# Designing a nanobody against a Myxococcia helix-hairpin-helix protein

The target was a helix-hairpin-helix DNA-binding motif class 1 domain-containing protein from Myxococcia, possibly just one domain of it.

Target sequence: MQTSYTQITRQFFFIALFLLGMTAPAMAKKSAIKGVININTATPEQLTLLPRVGKKIAARIIKYRVKFKKFKSTTELMKVRGIGKKTFAKMKKNLTTQQPTKFTLAN

Starting nanobody, numbered sequentially along the chain: QVQLQESGGGLVQPGGSLRLSCAASGSIFSKLDMGWYRQAPGKQRELVAAILTSGETNYADSVKGRFTISRDNAKNTVYLQMNSLKPEDTAVYYCTALSLPLYREYWGQGTQVTVSS

Backbone model:
């Protein structure tokens, strides 16, 4: 599938810049993805593609895996502050601990 | 804000040892969780070792017993002692720092470790 490098680069750029008072219509949006993100290997940027995962929650996910070595299962993601049952349910089908990260952006 | 500089990589024979160093600047080092990741050719990066602000350490199963992470808060430096090196340890090793107060992860440029077969 086509690499999304340009879209990922623009997304990070907008997050970094538009909070400095520019009249941007929205923060960088999180698109639905098709595929899976491995929560043990994903970059912070990849993690923010998950529903309701921003910089704070992404940093907490990284903290969990550095403190506990790894997530033993995807359900352990709910041990991360800010990810409850409701939030987990929205991302569950896009998570893995067993397979490499592989996804495309939807929409 | 935080800058990380790795050193100590190089070429080593199987069974040999290397000590990687990572000097940090630009922030309060004692408040950073430090770690080492590696990425071998054709593979995804993986967490190798981490040392938290509490001193607590964690290791990937593949390196446990062979690698030791440590930190010296007075020198703003984290170390990775790598013993009994194997060809499969060949990778670029990246120093990382996590700041929860700032919600940011910082990465060094990486240092190559090559274990000749």
């Amino acid at each position: 599938m086509q690499t999304s490098y340009t879209q990922i680069t623009r997304q990070f750029f907008f997050i970094a810049l538009f909070l400095l008072g520019m009249t941007a219509p929205a923060m960088a949006k999180k698109s639905a993805i098709k595929g899976v993100i491995n929560i043990n290997t994903a970059t912070p940027e990849q993690l923010t593609l998950l529903p309701r995962v921003g910089k704070k929650i992404a940093a907490r996910i990284i903290k969990y895996r550095v403190k506990f070595k790894k997530f033993k299962s995807t359900t352990e993601l709910m041990k991360v502050r800010g990810i409850g049952k409701k939030t987990f349910a929205k991302m569950k089908k896009n998570l893995t601990t067993q397979q490499p990260t592989k996804f495309t952006l939807a929409n | 804000q935080v800058q990380l500089q790795e050193s100590g990589g190089g070429l080593v024979q199987p069974g040999g040892s290397l000590r990687l160093s990572c000097a940090a600047s630009g922030s309060i080092f004692s408040k950073l969780d430090m770690g080492w990741y590696r990425q071998a050719p054709g593979k995804q990066r993986e967490l190798v070792a981490a040392i938290l602000t509490s001193g607590e350490t964690n290791y990937a199963d593949s390196v446990k017993g062979r690698f030791t992470i440590s930190r010296d808060n007075a020198k703003n430096t984290v170390y990775l002692q790598m013993n009994s090196l194997k060809p499969e340890d060949t990778a670029v090793y990246y120093c990382t720092a996590l700041s929860l107060p700032l919600y940011r992860e910082y990465w060094g440029q990486g240092t190559q470790v090559t274990v000749s077969s």

All structures and effects here were computed, not measured, with each effect drawn from a comparison of predicted interfaces.

## CDR3 and CDR2 along the target's helix

The first variant was Tyr103Asp, at a CDR3 tyrosine that lay against the target's Lys55, Lys56 and Ala59. The swap was expected to hurt badly, and the nanobody could no longer be placed with confidence. An acid might seem a natural partner for lysines, but their long hydrocarbon stems also offer a surface for a ring, which aspartate is probably too short and polar to cover.

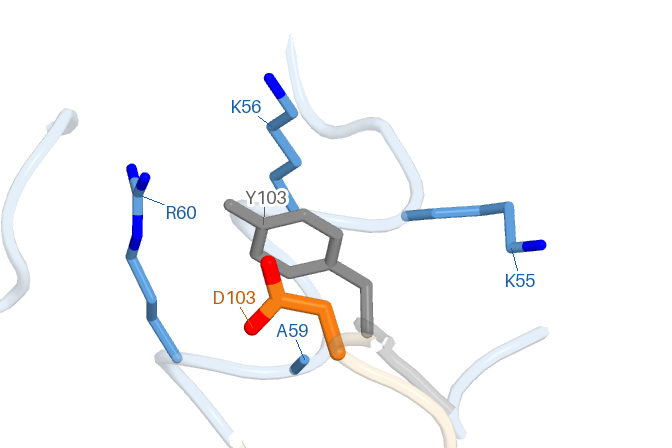
Tyr103Asp overlaid on the earlier pose by Lys55, Lys56 and Ala59, with the old side chain gray, the new one orange and target residues blue. In every panel, a dashed line is a polar contact in that particular model; the text follows the consensus of the predictions, so the two can differ.

Leu100Trp enlarged a nearby CDR3 residue that rested on the target's Ala59 and Lys63. This too was expected to hurt a great deal. No reliable binding arrangement emerged, perhaps because the bulky indole did not fit between loop and helix.

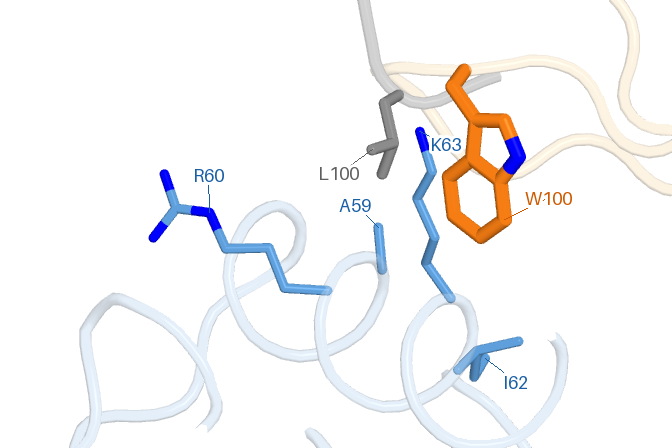
Leu100Trp beside the target's Ala59, Arg60, Ile62 and Lys63.

In CDR2, Leu52Tyr replaced a leucine that touched the target's Lys67. The prediction was that it would hurt severely. With the docking left uncertain, crowding by the longer, rigid ring was only a guess at the cause.

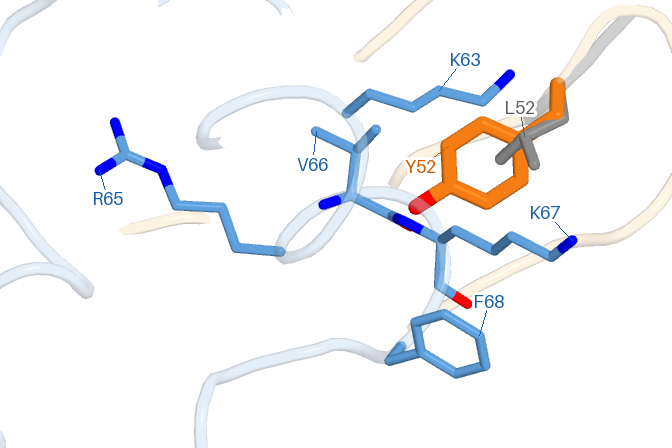
Leu52Tyr superimposed on the earlier pose, near the target's Val66 and Lys67.

Asn58Tyr, also in CDR2, removed an amide that hydrogen-bonded to the target's backbone at Val66 and Lys67. It was expected to do serious harm, and it yielded no dependable complex. A tyrosine would probably struggle to put a polar group as close to that backbone as a compact side chain could.

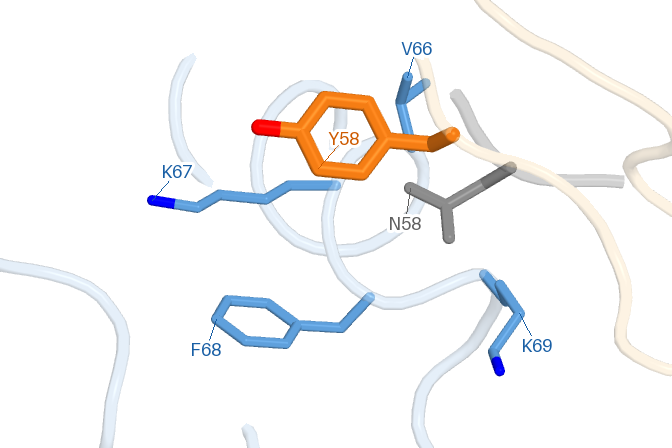
Asn58Tyr with target residues Val66, Lys67, Phe68 and Lys69.

Leu100Gly stripped away the CDR3 side chain lying on the target's Ala59 and Lys63. Again the swap was expected to hurt greatly, and the pose was unresolved. Glycine gives up nonpolar surface and loosens a loop. Together with the tryptophan result, this suggested that the position needed a medium-sized side chain.

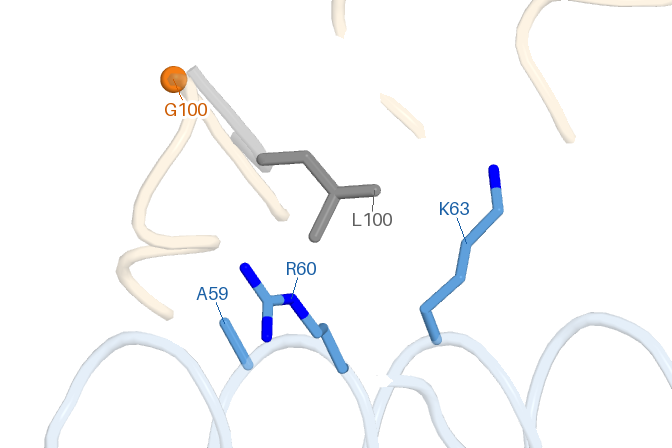
Leu100Gly laid over the earlier pose by the target's Ala59, Arg60 and Lys63.

Tyr59Phe/Glu105Asp paired two conservative swaps. The nanobody's Tyr59 only grazed the target's Lys69, while its Glu105 sat against the target's Pro44 and Ile62. Modest as they looked, together they were expected to hurt heavily. No trustworthy pose remained to show whether the missing hydroxyl or the shorter acid mattered more.

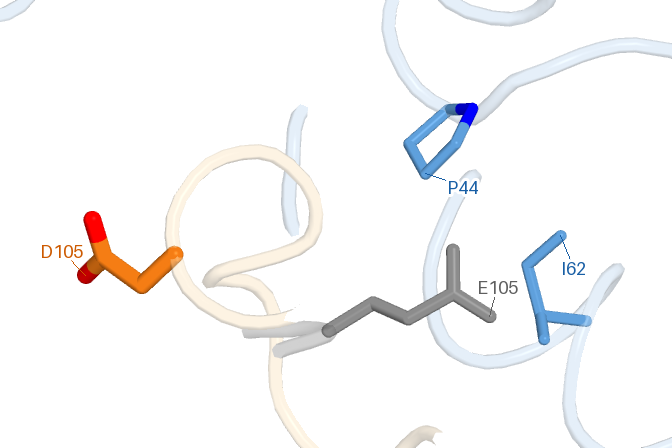
Glu105Asp overlaid on the earlier pose, next to the target's Pro44 and Ile62.

## CDR1 opposite the target's Lys63

The nanobody's Asp33 leaned on the target's Lys63 and formed a salt bridge with it. Asp33Gln, which put a neutral amide there, was expected to hurt sharply. The nanobody had no convincing placement afterward. Glutamine can hydrogen-bond to lysine but cannot balance its charge, which was probably the important loss.

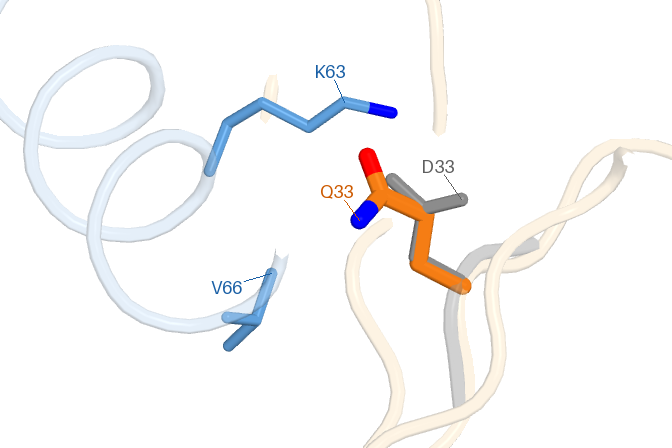
Asp33Gln shown on the earlier pose with the target's Lys63 and Val66.

Asp33Glu kept the charge of that salt-bridging residue and added one carbon to its reach. It was expected to help, and it became the baseline. Glu33 itself only brushed the target's Lys63, but the pose shifted. The nanobody's framework Tyr37 now met the target's Thr43 and hydrogen-bonded to Arg65. Its Gln44 left the target's Thr41 and Pro100 for Thr101, and its Asn58 lost the bond to the Val66 backbone. The benefit may have come from this repositioning more than from the acid's own contact.

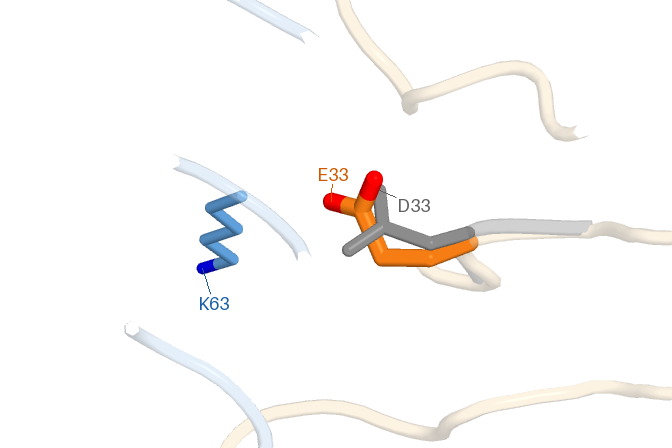
Asp33Glu and the target's Lys63, with the old binder overlaid on the new pose.

Glu33His then put an imidazole in place of that light touch on the target's Lys63. The swap was expected to hurt considerably and left the binding mode in doubt. Histidine is mostly neutral at physiological pH, so the result suggested that a negative charge mattered here even without close contact.

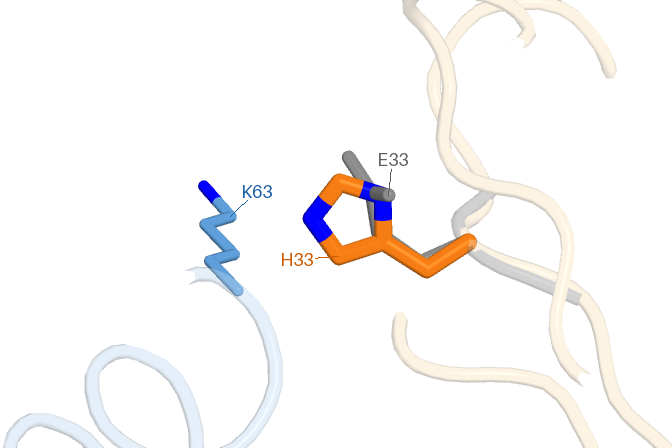
Glu33His set onto the earlier pose opposite the target's Lys63.

## CDR2 at the end of the helix

In the baseline, the nanobody's Asn58 touched the target's Val66 and hydrogen-bonded to the backbone of Arg65. Asn58Asp, a change of charge with almost no change of shape, was expected to help and was carried forward. Asp58 stayed against Val66 and formed a salt bridge with the target's Lys70, while the nanobody's Asp61 lost its own bridge to that lysine. New hydrogen bonds joined the nanobody's Tyr59 backbone to Lys70 and its Tyr37 to the target's Ala42 backbone. A small acid seemed to suit this lysine-rich loop.

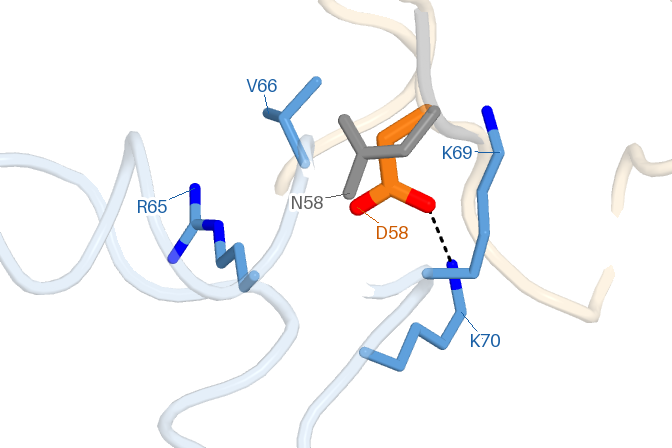
Asn58Asp among the target's Arg65, Val66, Lys69 and Lys70.

Leu52Tyr was tried again, now that the nanobody's leucine rested on the target's Val66. Once more it was expected to hurt badly, and no credible docking resulted. Seeing this in two backgrounds strengthened the inference that the ring was too large for the site.

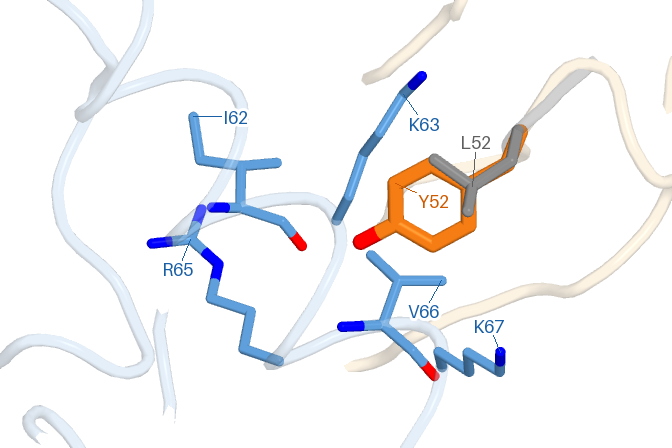
Leu52Tyr placed on the earlier pose near the target's Lys63, Val66 and Lys67.

## CDR3 and CDR2 at the nonpolar patches

Glu105Tyr replaced a CDR3 acid that touched the target's Pro44 and hydrogen-bonded to the backbone of Glu45, close to that residue's own negative charge. The swap was expected to help, and the baseline took it on. Tyr105 spread across the target's Pro44, Ala59 and Ile62. In the framework, Trp107 gained a hydrogen bond to the target's Glu45, Arg45 reached the target's Thr43, and Asp61 recovered its bridge to Lys70. The ring probably did two jobs, covering a nonpolar patch and removing a repulsion between acids.

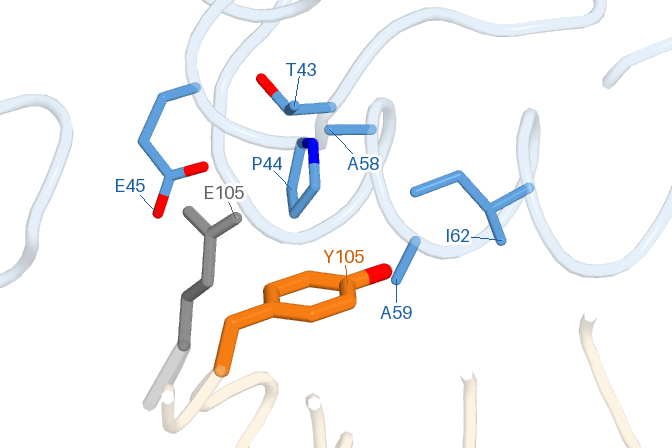
Glu105Tyr with the target's Pro44, Glu45, Ala59 and Ile62.

Leu52Ile/Tyr103Glu altered both the leucine on the target's Val66 and the tyrosine on its Lys55, Lys56 and Ala59. This pair was expected to hurt. Ile52 kept Val66 and added the target's Lys67, and the nanobody's Leu100 came against Ala59. Glu103 formed a salt bridge with Lys56 but let go of Lys55 and Ala59. The new charge pair may have been a poor trade for the ring's broad coverage, though the isoleucine could also have contributed.

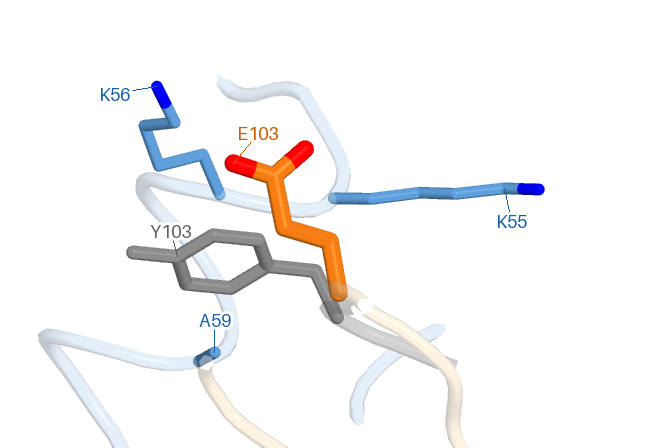
Tyr103Glu facing the target's Lys55, Lys56 and Ala59.

Leu52Arg exchanged the leucine on the target's Val66 for a long, positively charged side chain. It, too, was expected to hurt. Arg52 left Val66 to lie along the target's Lys69 and hydrogen-bond to its backbone, and the pose moved. Some new contacts formed, but the nanobody lost the salt bridge that Glu33 had by then made with the target's Lys63, as well as Tyr37's bond to Arg65. Trading a nonpolar contact for a positive charge among lysines probably unsettled the interface.

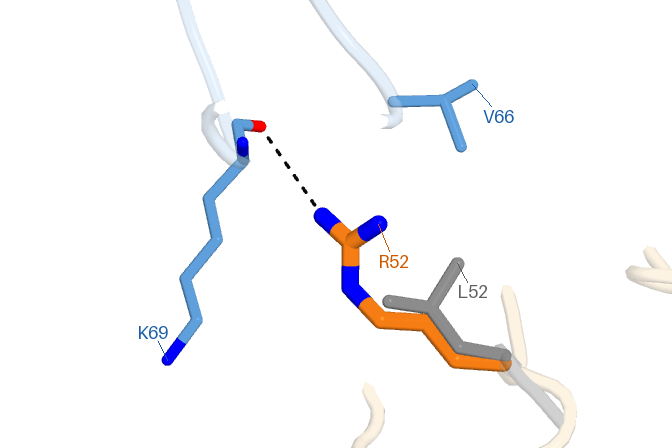
Leu52Arg by the target's Val66 and Lys69, with the old binder overlaid on the new pose.

## Side chains facing the target's lysines

Glu33Asp/Ser54Asp shortened the acid bridging to the target's Lys63 and added another in CDR2, where Ser54 had no consistent partner. The combination was expected to help, so both swaps entered the baseline. Asp33 kept the salt bridge, and Asp54 made no lasting contact either. The contacts did not explain the gain. Extra negative charge near a basic surface was one possibility, but neither swap could be credited alone.

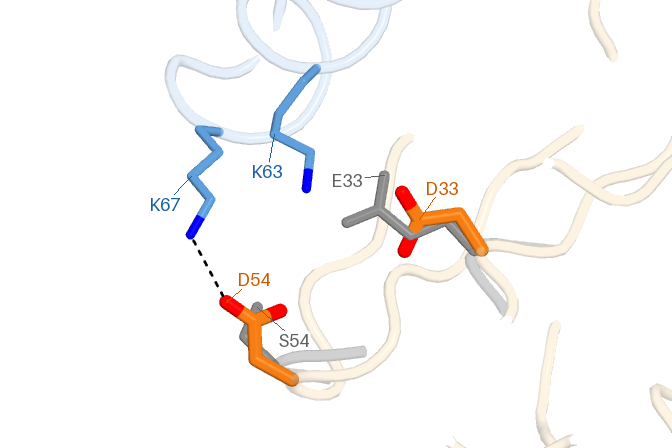
Glu33Asp/Ser54Asp with the target's Lys63 and Lys67.

Asp58Glu/Tyr103Lys lengthened the acid that touched the target's Val66 and bridged to Lys70, and replaced the ring on its Lys55, Lys56 and Ala59. These swaps were expected to hurt substantially. Glu58 still touched Val66 and Lys70 but lost the salt bridge, while Lys103 reached only Lys56, a like charge. The nanobody's Trp107 also slipped off the target's Pro44. Either swap could plausibly have done the damage.

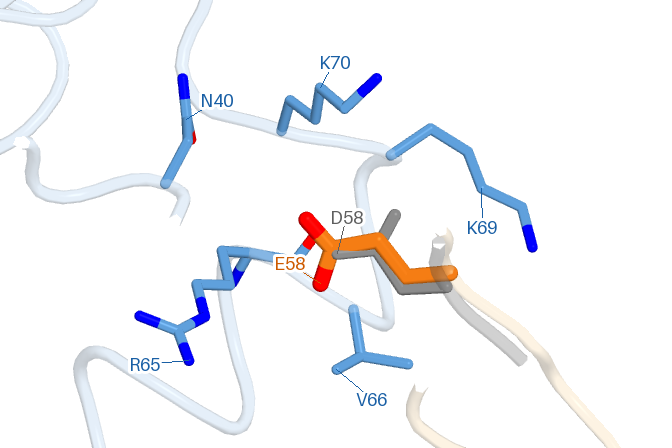
Asp58Glu near the target's Arg65, Val66, Lys69 and Lys70.

Glu56Leu removed a CDR2 salt bridge to the target's Lys69. It was expected to make little difference, and the baseline kept its glutamate. Leu56 settled against the target's Lys67 instead. Perhaps the new contact offset the old one, or the bridge had contributed little.

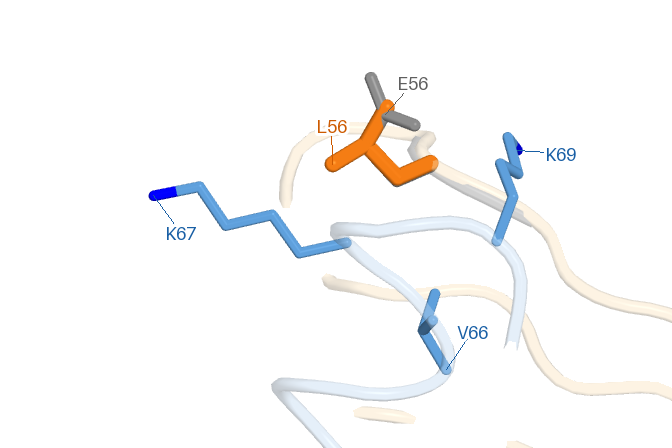
Glu56Leu beside the target's Val66, Lys67 and Lys69.

Asp33Thr put a small neutral residue in place of the acid paired with the target's Lys63. The swap was expected to hurt markedly. Thr33 found no stable partner, and the nanobody's Tyr105 and Trp107 lost their contacts with the target's Ile62 and Pro44, respectively. As with glutamine and histidine, the missing charge was the likely cause, and its effect seemed to spread across the interface.

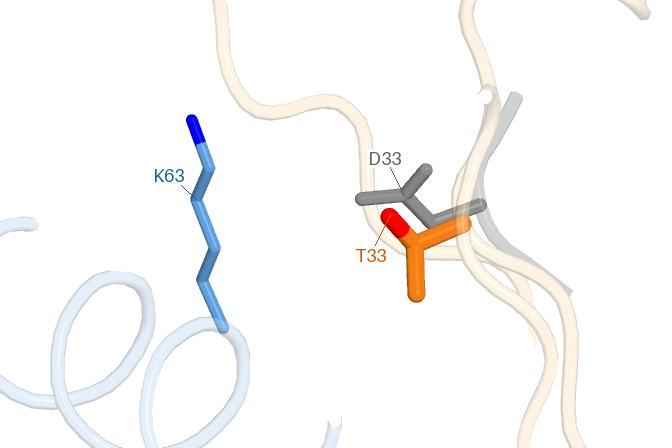
Asp33Thr opposite the target's Lys63.

Leu102Arg/Tyr103Leu changed neighboring CDR3 residues. Leu102 had no regular contact with the target, whereas Tyr103 covered its Lys55, Lys56 and Ala59. The variant was expected to hurt. Arg102 also stayed out of contact, and Leu103 held only Lys56. Leucine may have been too small to stand in for the ring, although the added positive charge could have played a part.

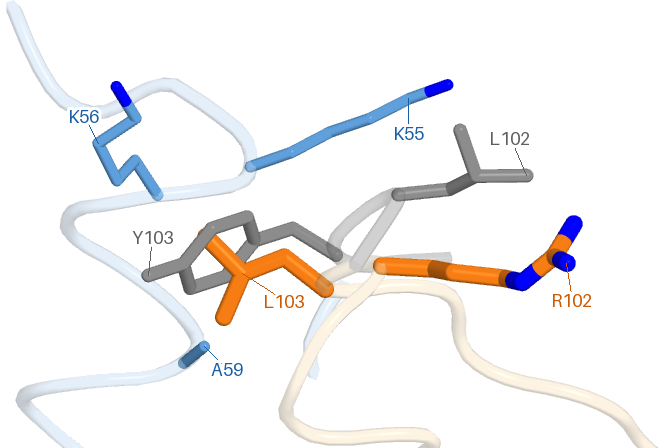
Leu102Arg/Tyr103Leu near the target's Lys55, Lys56 and Ala59.

## What the target wants from a binder

The best design carried Ser54Asp/Asn58Asp/Glu105Tyr, with position 33 back at its original aspartate. Its interface was confidently modelled, and its predicted binding was far better than that of the starting nanobody.

Final sequence: QVQLQESGGGLVQPGGSLRLSCAASGSIFSKLDMGWYRQAPGKQRELVAAILTDGETDYADSVKGRFTISRDNAKNTVYLQMNSLKPEDTAVYYCTALSLPLYRYYWGQGTQVTVSS

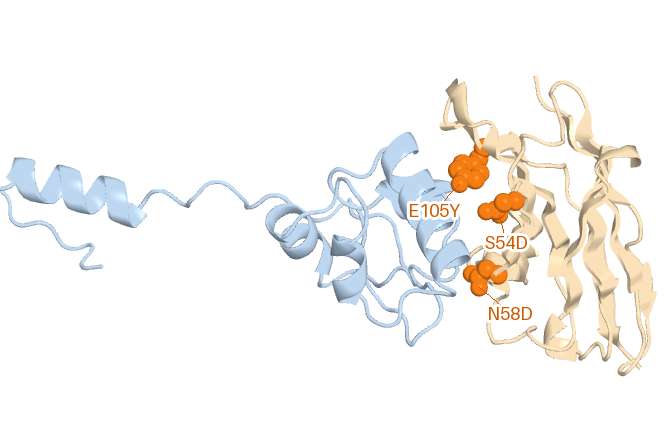
The final complex, with the target in pale blue, the nanobody in pale orange and side chains that differ from the start as orange spheres.

The predictions favored acids opposite the target's lysines. Nanobody position 33 needed aspartate or glutamate facing Lys63, and position 58 did best as aspartate, touching Val66 and pairing with Lys70. The nanobody's Glu56 and Asp61 added bridges to Lys69 and Lys70, though Glu56 could give way to leucine.

In CDR3, the predictions favored tyrosine at 105, over the target's Pro44, Ala59 and Ile62, and at 103, along its Lys55, Lys56 and Ala59. Leucine was preferred at nanobody position 52, against Val66, and at 100, although Leu100 was not among the final contacts. The framework's Tyr37, Gln44, Arg45, Leu47 and Trp107 supplied further contacts, mostly around the target's Thr41 to Gln46, but were never varied.

In the nanobody, the predictions argued against a neutral residue at 33, tyrosine at 52 or 58, arginine at 52, and either tryptophan or glycine at 100. Every variant that gave up Tyr103 also fared worse, even with an acid in its place. This target appeared to want negative charge at the tips of particular lysines, with rings covering the nonpolar surface along its helices.